# Engineering a nanobody against a SnoaL-like domain-containing protein

Target, a SnoaL-like domain-containing protein: MTDALVIEQYYAILDSGRIDDAVALLDEQIQFAIVLPGTVRRGHSRADMLSYLRGRPPVDRRHVLLRTSRAGDVQFAYGSVVENETKTTGYFLAAMHLDADGGIDAYEVSFDTEFSILSKELAHDTRD

Starting nanobody, numbered sequentially: QVQLVESGGGLVQPGGSLRLSCAASGRTFEKEDMNWVRQPPGKGLEWVSGIKAEDGSTTYADSVEGRFTIIRDNDKKMVYLQMTSLKTEDTAVYYCARTDGPFNFVIYEGQGTQVTVSS

In silico complex, binder last:
Amino acid sequence: MTDALVIEQYYAILDSGRIDDAVALLDEQIQFAIVLPGTVRRGHSRADMLSYLRGRPPVDRRHVLLRTSRAGDVQFAYGSVVENETKTTGYFLAAMHLDADGGIDAYEVSFDTEFSILSKELAHDTRD
Amino acid sequence: QVQLVESGGGLVQPGGSLRLSCAASGRTFEKEDMNWVRQPPGKGLEWVSGIKAEDGSTTYADSVEGRFTIIRDNDKKMVYLQMTSLKTEDTAVYYCARTDGPFNFVIYEGQGTQVTVSS
């Protein structure tokens, strides 16, 4: 029963299509890594993140946060990615470091298309 | 790794036309969604167009719809971008990229081809 975490706010804003507002939560010189199957996309600025996000084809995508946590100045999320309302396309693990002003200054997210640490629970949900 | 080689760029006047080509190597080309993405000078990446492997459906950024046409040829493992009515704002390095299946990510593997639209 806590206020929304910054990592939760980021994904909610991003999924609403407000990319500029989502990246405004990032520090201007944020360091990030986006770990994808077969590659890693790294960036060193808010502009780099904006370039990554705008370079992707538009799709109706939601980040469903299944578990969240905070440990001091680091926030975590584990969840699924759902496209076009119903198609689960994979699972992600994300961490964000917050600076003293509450801005995100480091971010890592990793995707897996087939494996979930909650697979027993999710398998029942996704089969129906 | 699968190689994507872009070609066909050049200098053209406003209102002109160009056809970009992307030669793919690899066994899964026919199963992959393909895209064109561009980077204008001094700016970040901007998605331009995509074509789905499943049904061949095409999508376009608002800024190019009606002017650009994406085409795929699975037999030759080629993707094309037919550009018409070019504007100075279309000046960019153009990249061919495949989407990473279930995540629908764009993967950039080539060096791109320069398109310059100038008088």

All structures here, and all gains, losses and ties in binding, are computed rather than measured.

## The CDR3 loop

The mutant P102→A + V106→L, compared with the starting nanobody, is predicted to reduce affinity greatly. Both positions lie in CDR3, the binder's third variable loop. P102 rests on target T89 and T113, while V106 lies against target R56 and P57 and hydrogen-bonds through its backbone to R41. The mutant has no reliable pose, so contacts cannot explain the loss.

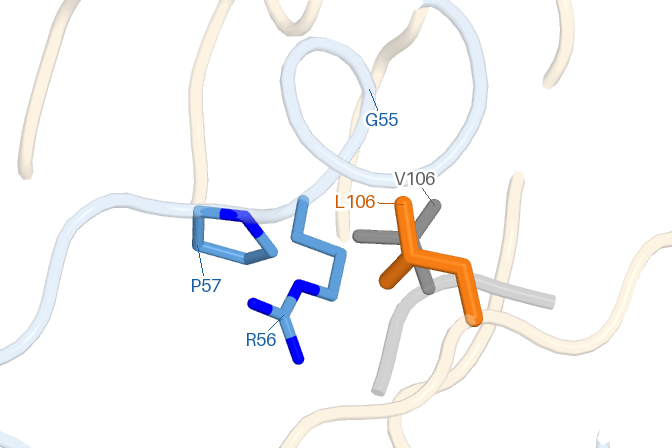
V106→L with target G55, R56 and P57; close-ups show old side chains gray, new ones orange and target residues blue. In every panel, a dashed line is a polar contact in that particular model; a bond that most other predictions lack is treated as absent in the text.

With F103→I + V106→Y introduced, modelled affinity falls sharply. F103 originally contacts target G90, F111, D112 and T113. The mutant cannot be placed confidently; losing that ring or adding bulk at 106 could be responsible.

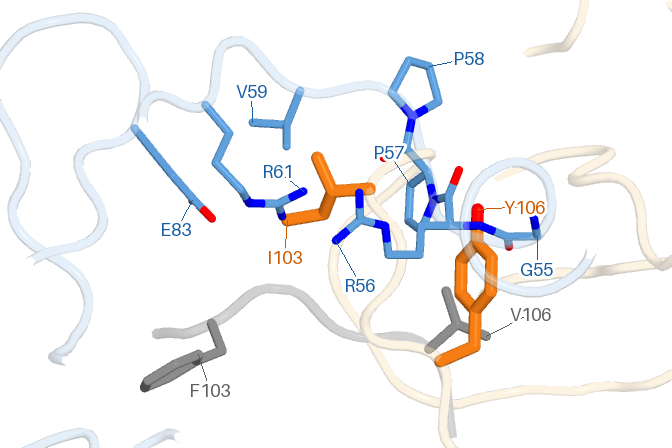
F103→I + V106→Y laid onto the earlier pose, with target R56, P57 and R61.

The effect of D100→Q + N104→D is a much weaker predicted interaction. D100 only grazes target P37, and N104 skirts target P57, V59, R61 and E83. An aspartate near E83 might be repelled, but there is no dependable pose to check.

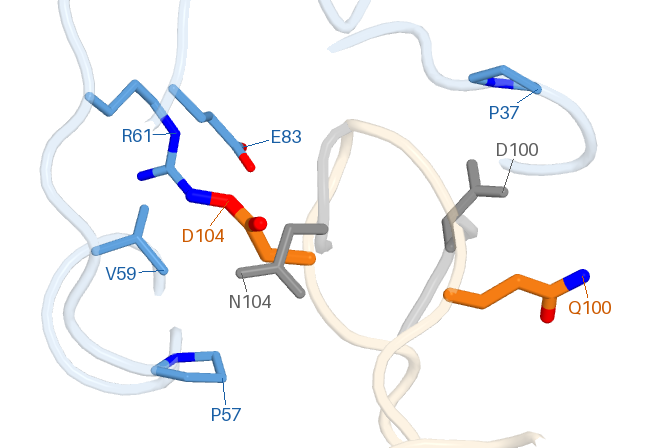
D100→Q + N104→D with target P37, R61 and E83.

Predicted affinity for F103→Y + F105→D goes up, making this mutant the incumbent, the design on which further changes are made. Y103 keeps the contact with target F111 and the backbone bond to R61, now packs against L36, R61 and V81, and adds hydrogen bonds to H63 and, through its backbone, R56. D105 retains target L36 but trades packing on R56 and F111 for a salt bridge with R41. Either new polar group may help, although binder V106 loses contact with target R56.

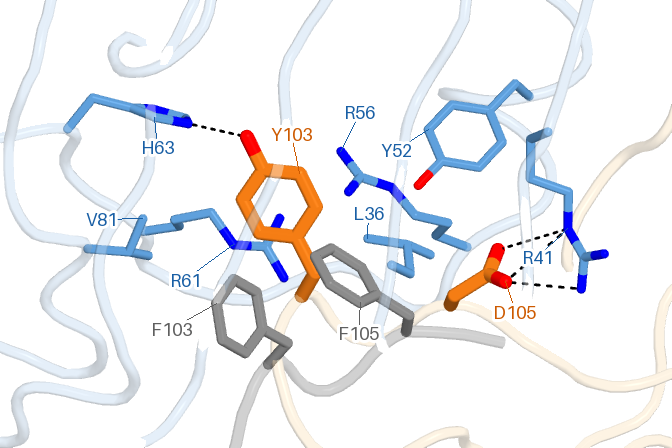
F103→Y + F105→D with target L36, R41, H63 and V81.

With K52→E + Y103→F applied, binding is expected to be reduced. Binder position 52, in CDR2, has no stable target contact either way. F103 loses the bonds to target H63 and R56 and shifts from V81 toward P37 and T113, making the missing hydroxyl the likelier cause.

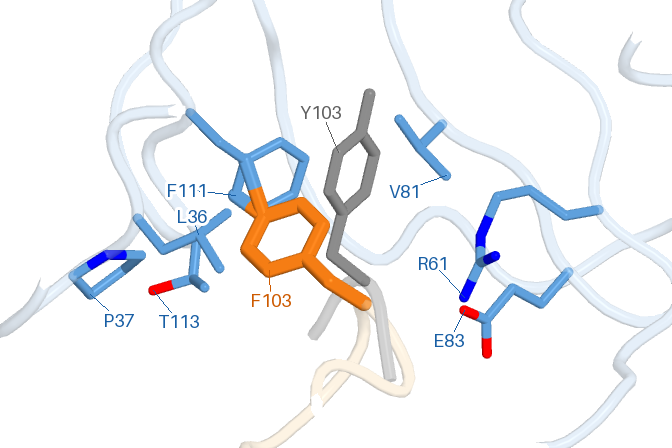
Y103→F with target P37, V81, F111 and T113.

Y103→F + D105→T, compared with the incumbent, is predicted to reduce affinity. Position 103 again loses its bonds to target H63 and R56. Neutral T105 touches target R41 and hydrogen-bonds to Y52, but cannot form the salt bridge. Either loss could matter.

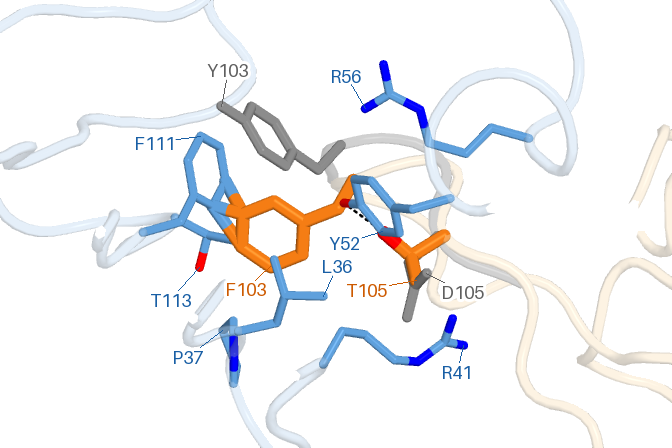
Y103→F + D105→T with target R41, Y52 and F111.

## CDR3 and the neighboring loops

With N35→W + P102→Y introduced, computed affinity drops steeply. Binder N35, at the end of CDR1, brushes target P57, and P102 now sits on target F111 and T113. The larger rings may not fit, though no trustworthy pose emerges.

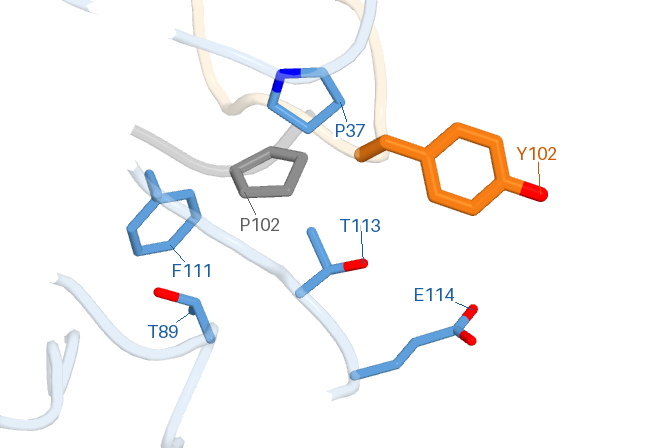
P102→Y laid onto the earlier pose, with target P37, F111 and T113.

What E54→D + P102→A does is strengthen the predicted interaction, and both changes are carried forward. Binder position 54 makes no lasting contact. A102 keeps target F111 and exchanges T113 for P37, while Y103 gains packing on target I34 and H63, and N104 bonds to the backbone of target P57. Removing proline's constraint may let the loop settle better.

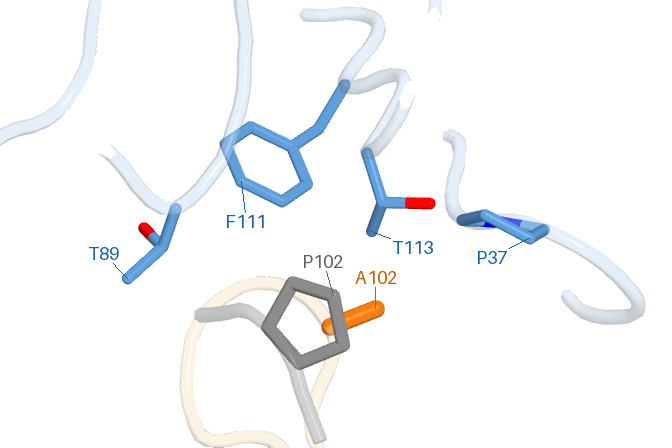
P102→A with target P37, F111 and T113.

Predicted affinity for K31→D + K52→E stays about the same, and the incumbent stands. Neither binder position engages the target steadily before or after, which probably explains why reversing their charges matters little.

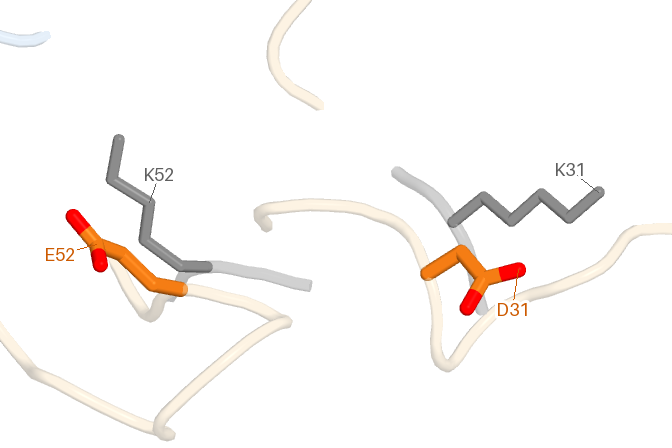
K31→D + K52→E, with no target residue close enough to draw.

## Around target H63, V81 and F111

With N35→F + Y103→W applied, modelled binding is greatly reduced. The incumbent's Y103 nestles among target I34, L36, H63, V81 and F111, all on strands. Tryptophan may fit poorly there, or F35 may crowd target P57; the pose is too uncertain to say.

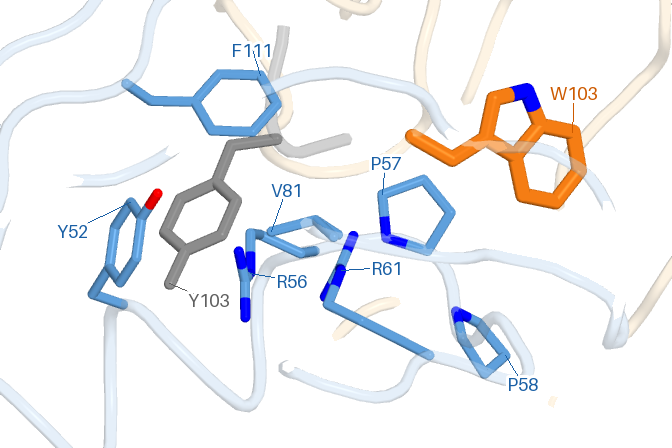
Y103→W laid onto the earlier pose, with target R61, V81 and F111.

N35→H + Y103→D, compared with the incumbent, is predicted to reduce affinity severely. H35 packs against target P57, and D103 gains a salt bridge with target R56 and a hydrogen bond to Y52. However, it abandons I34, L36, H63 and V81, suggesting that charge pairing cannot replace a ring in this largely hydrophobic pocket.

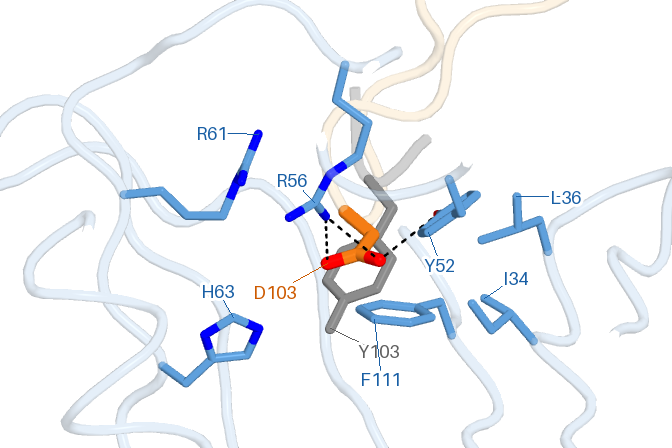
Y103→D with target I34, Y52, R56 and H63.

With Y103→W + N104→E introduced, predicted affinity falls steeply. W103 retains only target L36 and F111, without hydrogen bonds. E104 loses the bond to target P57 and brings negative charge near E83, while A102 leaves target P37. Poor fit and repulsion may both contribute.

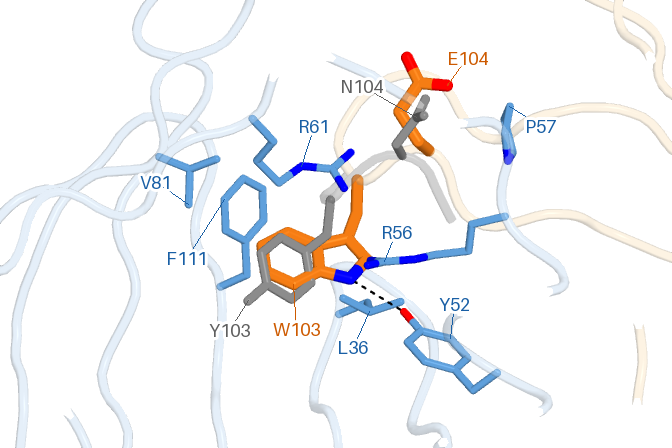
Y103→W + N104→E with target L36, P57 and F111.

The point about Y103→F + I107→V is that it leaves the computed interaction about the same, so the incumbent remains. F103 loses target I34 and H63 but holds L36, V81, F111 and the backbone bonds to R56 and R61. Either residue at 107 only grazes target R41. The hydroxyl thus appears dispensable in this combination.

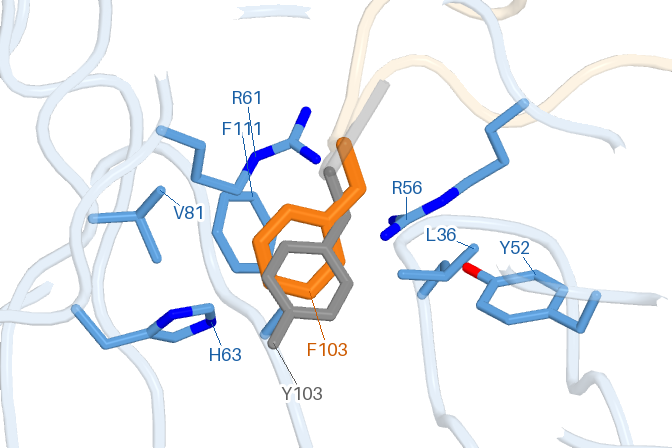
Y103→F with target L36, H63, V81 and F111.

## CDR3 along target L36, P37 and R41

Predicted affinity for D100→T + V106→L goes up, giving a new incumbent. T100 gives up a faint contact with target P37, and L106 keeps valine's contacts with target R41 and P57. Nearby, Y103 gains packing on target R61, and D105 a hydrogen bond to target Y52, so the benefit may be indirect. P102→A and V106→L, which fared badly together in the starting nanobody, are now both present: context evidently matters.

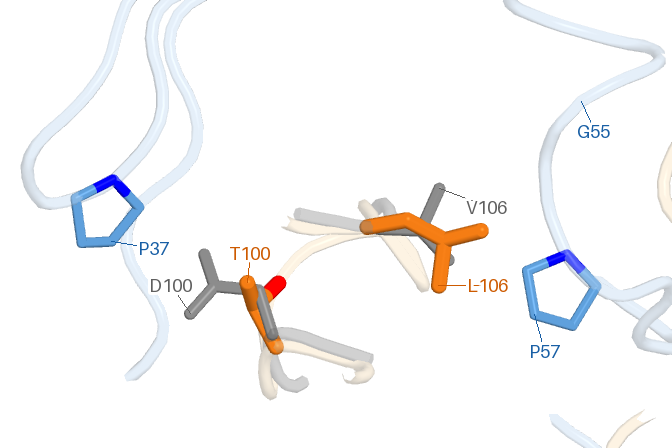
D100→T + V106→L with target P37, G55 and P57.

With Y103→T + N104→Q applied, binding is expected to be far weaker. T103 touches only target P37 and F111, probably being too short to fill the pocket, and position 104 remains peripheral. Binder A102 also loses its packing, and D105 its bond to target Y52.

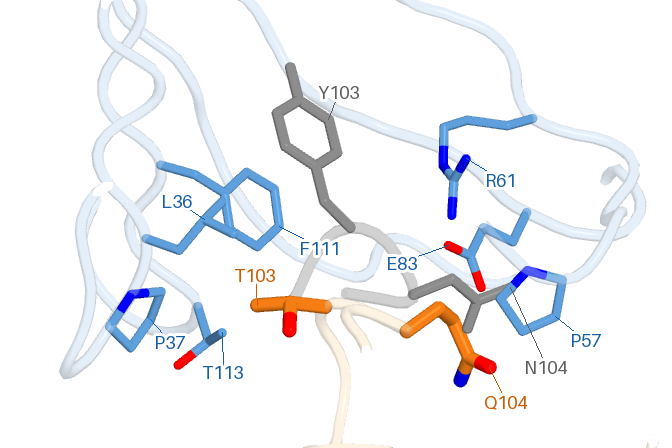
Y103→T + N104→Q with target P37, R61 and F111.

A102→Y + Y103→F, compared with the incumbent, is predicted to reduce affinity. Y102 exchanges target F111 for T113, while F103 loses the bond to target H63 and packing on I34, R61 and V109. The two effects cannot be separated.

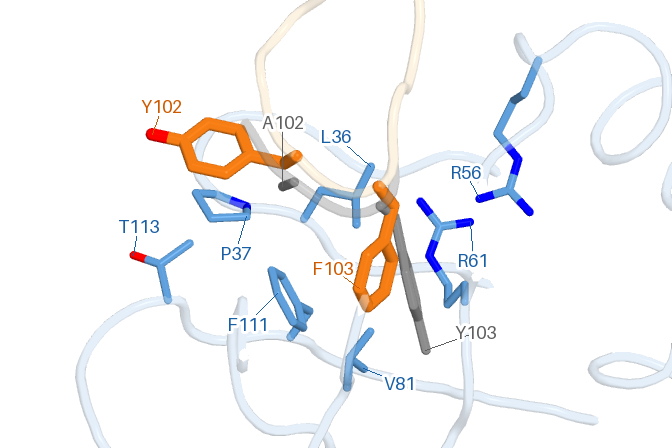
A102→Y + Y103→F with target P37, F111 and T113.

With N35→S + D105→S introduced, modelled affinity falls. Position 35 still only brushes target P57. S105 loses the salt bridge to target R41 and the bond to Y52, and scarcely reaches L36, while Y103 slips from target I34. The shorter, uncharged residue at 105 is the likelier cause.

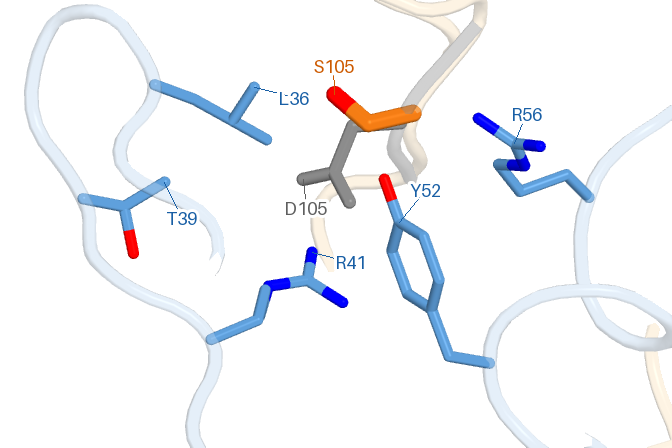
D105→S with target L36, R41 and Y52.

The consequence of Y103→W + D105→I is a far weaker predicted interaction. W103 keeps only target V81 and F111. I105 lies against target L36 and P37 but cannot replace aspartate's polar bonds, and A102 loses target P37. Hydrophobic bulk seems a poor substitute for matched polar groups.

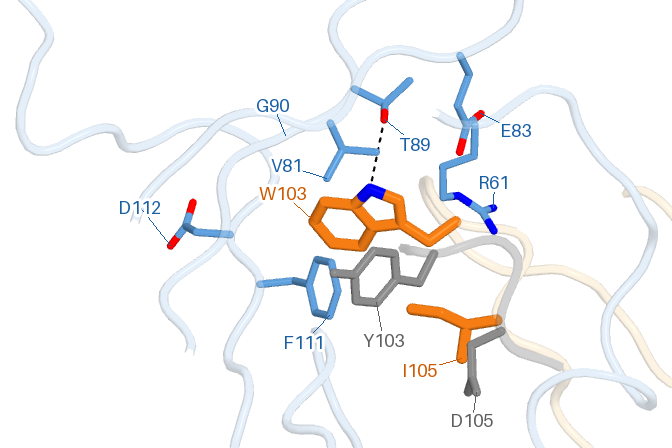
Y103→W + D105→I with target R61, V81 and F111.

## The whole interface

The best design carries E54→D + D100→T + P102→A + F103→Y + F105→D + V106→L. It is predicted to bind far better than the starting nanobody, with a confidently modelled interface.

Final sequence: QVQLVESGGGLVQPGGSLRLSCAASGRTFEKEDMNWVRQPPGKGLEWVSGIKADDGSTTYADSVEGRFTIIRDNDKKMVYLQMTSLKTEDTAVYYCARTTGAYNDLIYEGQGTQVTVSS

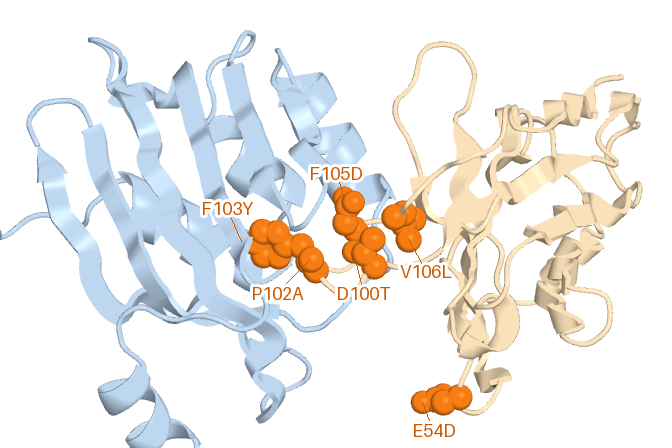
The final complex, with the target pale blue, the binder pale orange and changed side chains as orange spheres.

The predictions favor tyrosine at binder position 103, its ring among target I34, L36, V81, V109 and F111 and its hydroxyl toward H63. They favor aspartate at 105, paired with target R41 and Y52, and a small alanine at 102 against target P37 and F111. In that setting, leucine at 106, on target P57, is favored together with threonine at 100. Framework residues L45 and W47, never varied, continue to hold target S51 and the stretch from R54 to P58.

The predictions argue against tryptophan or nonaromatic residues at 103, tyrosine at 102, acids at 104 near target E83, and removing the charge at 105. Phenylalanine at 103 at best ties with tyrosine, and rings at 35 appear only in poorly ranked mutants. Because every change is tested alongside another, each preference remains an inference.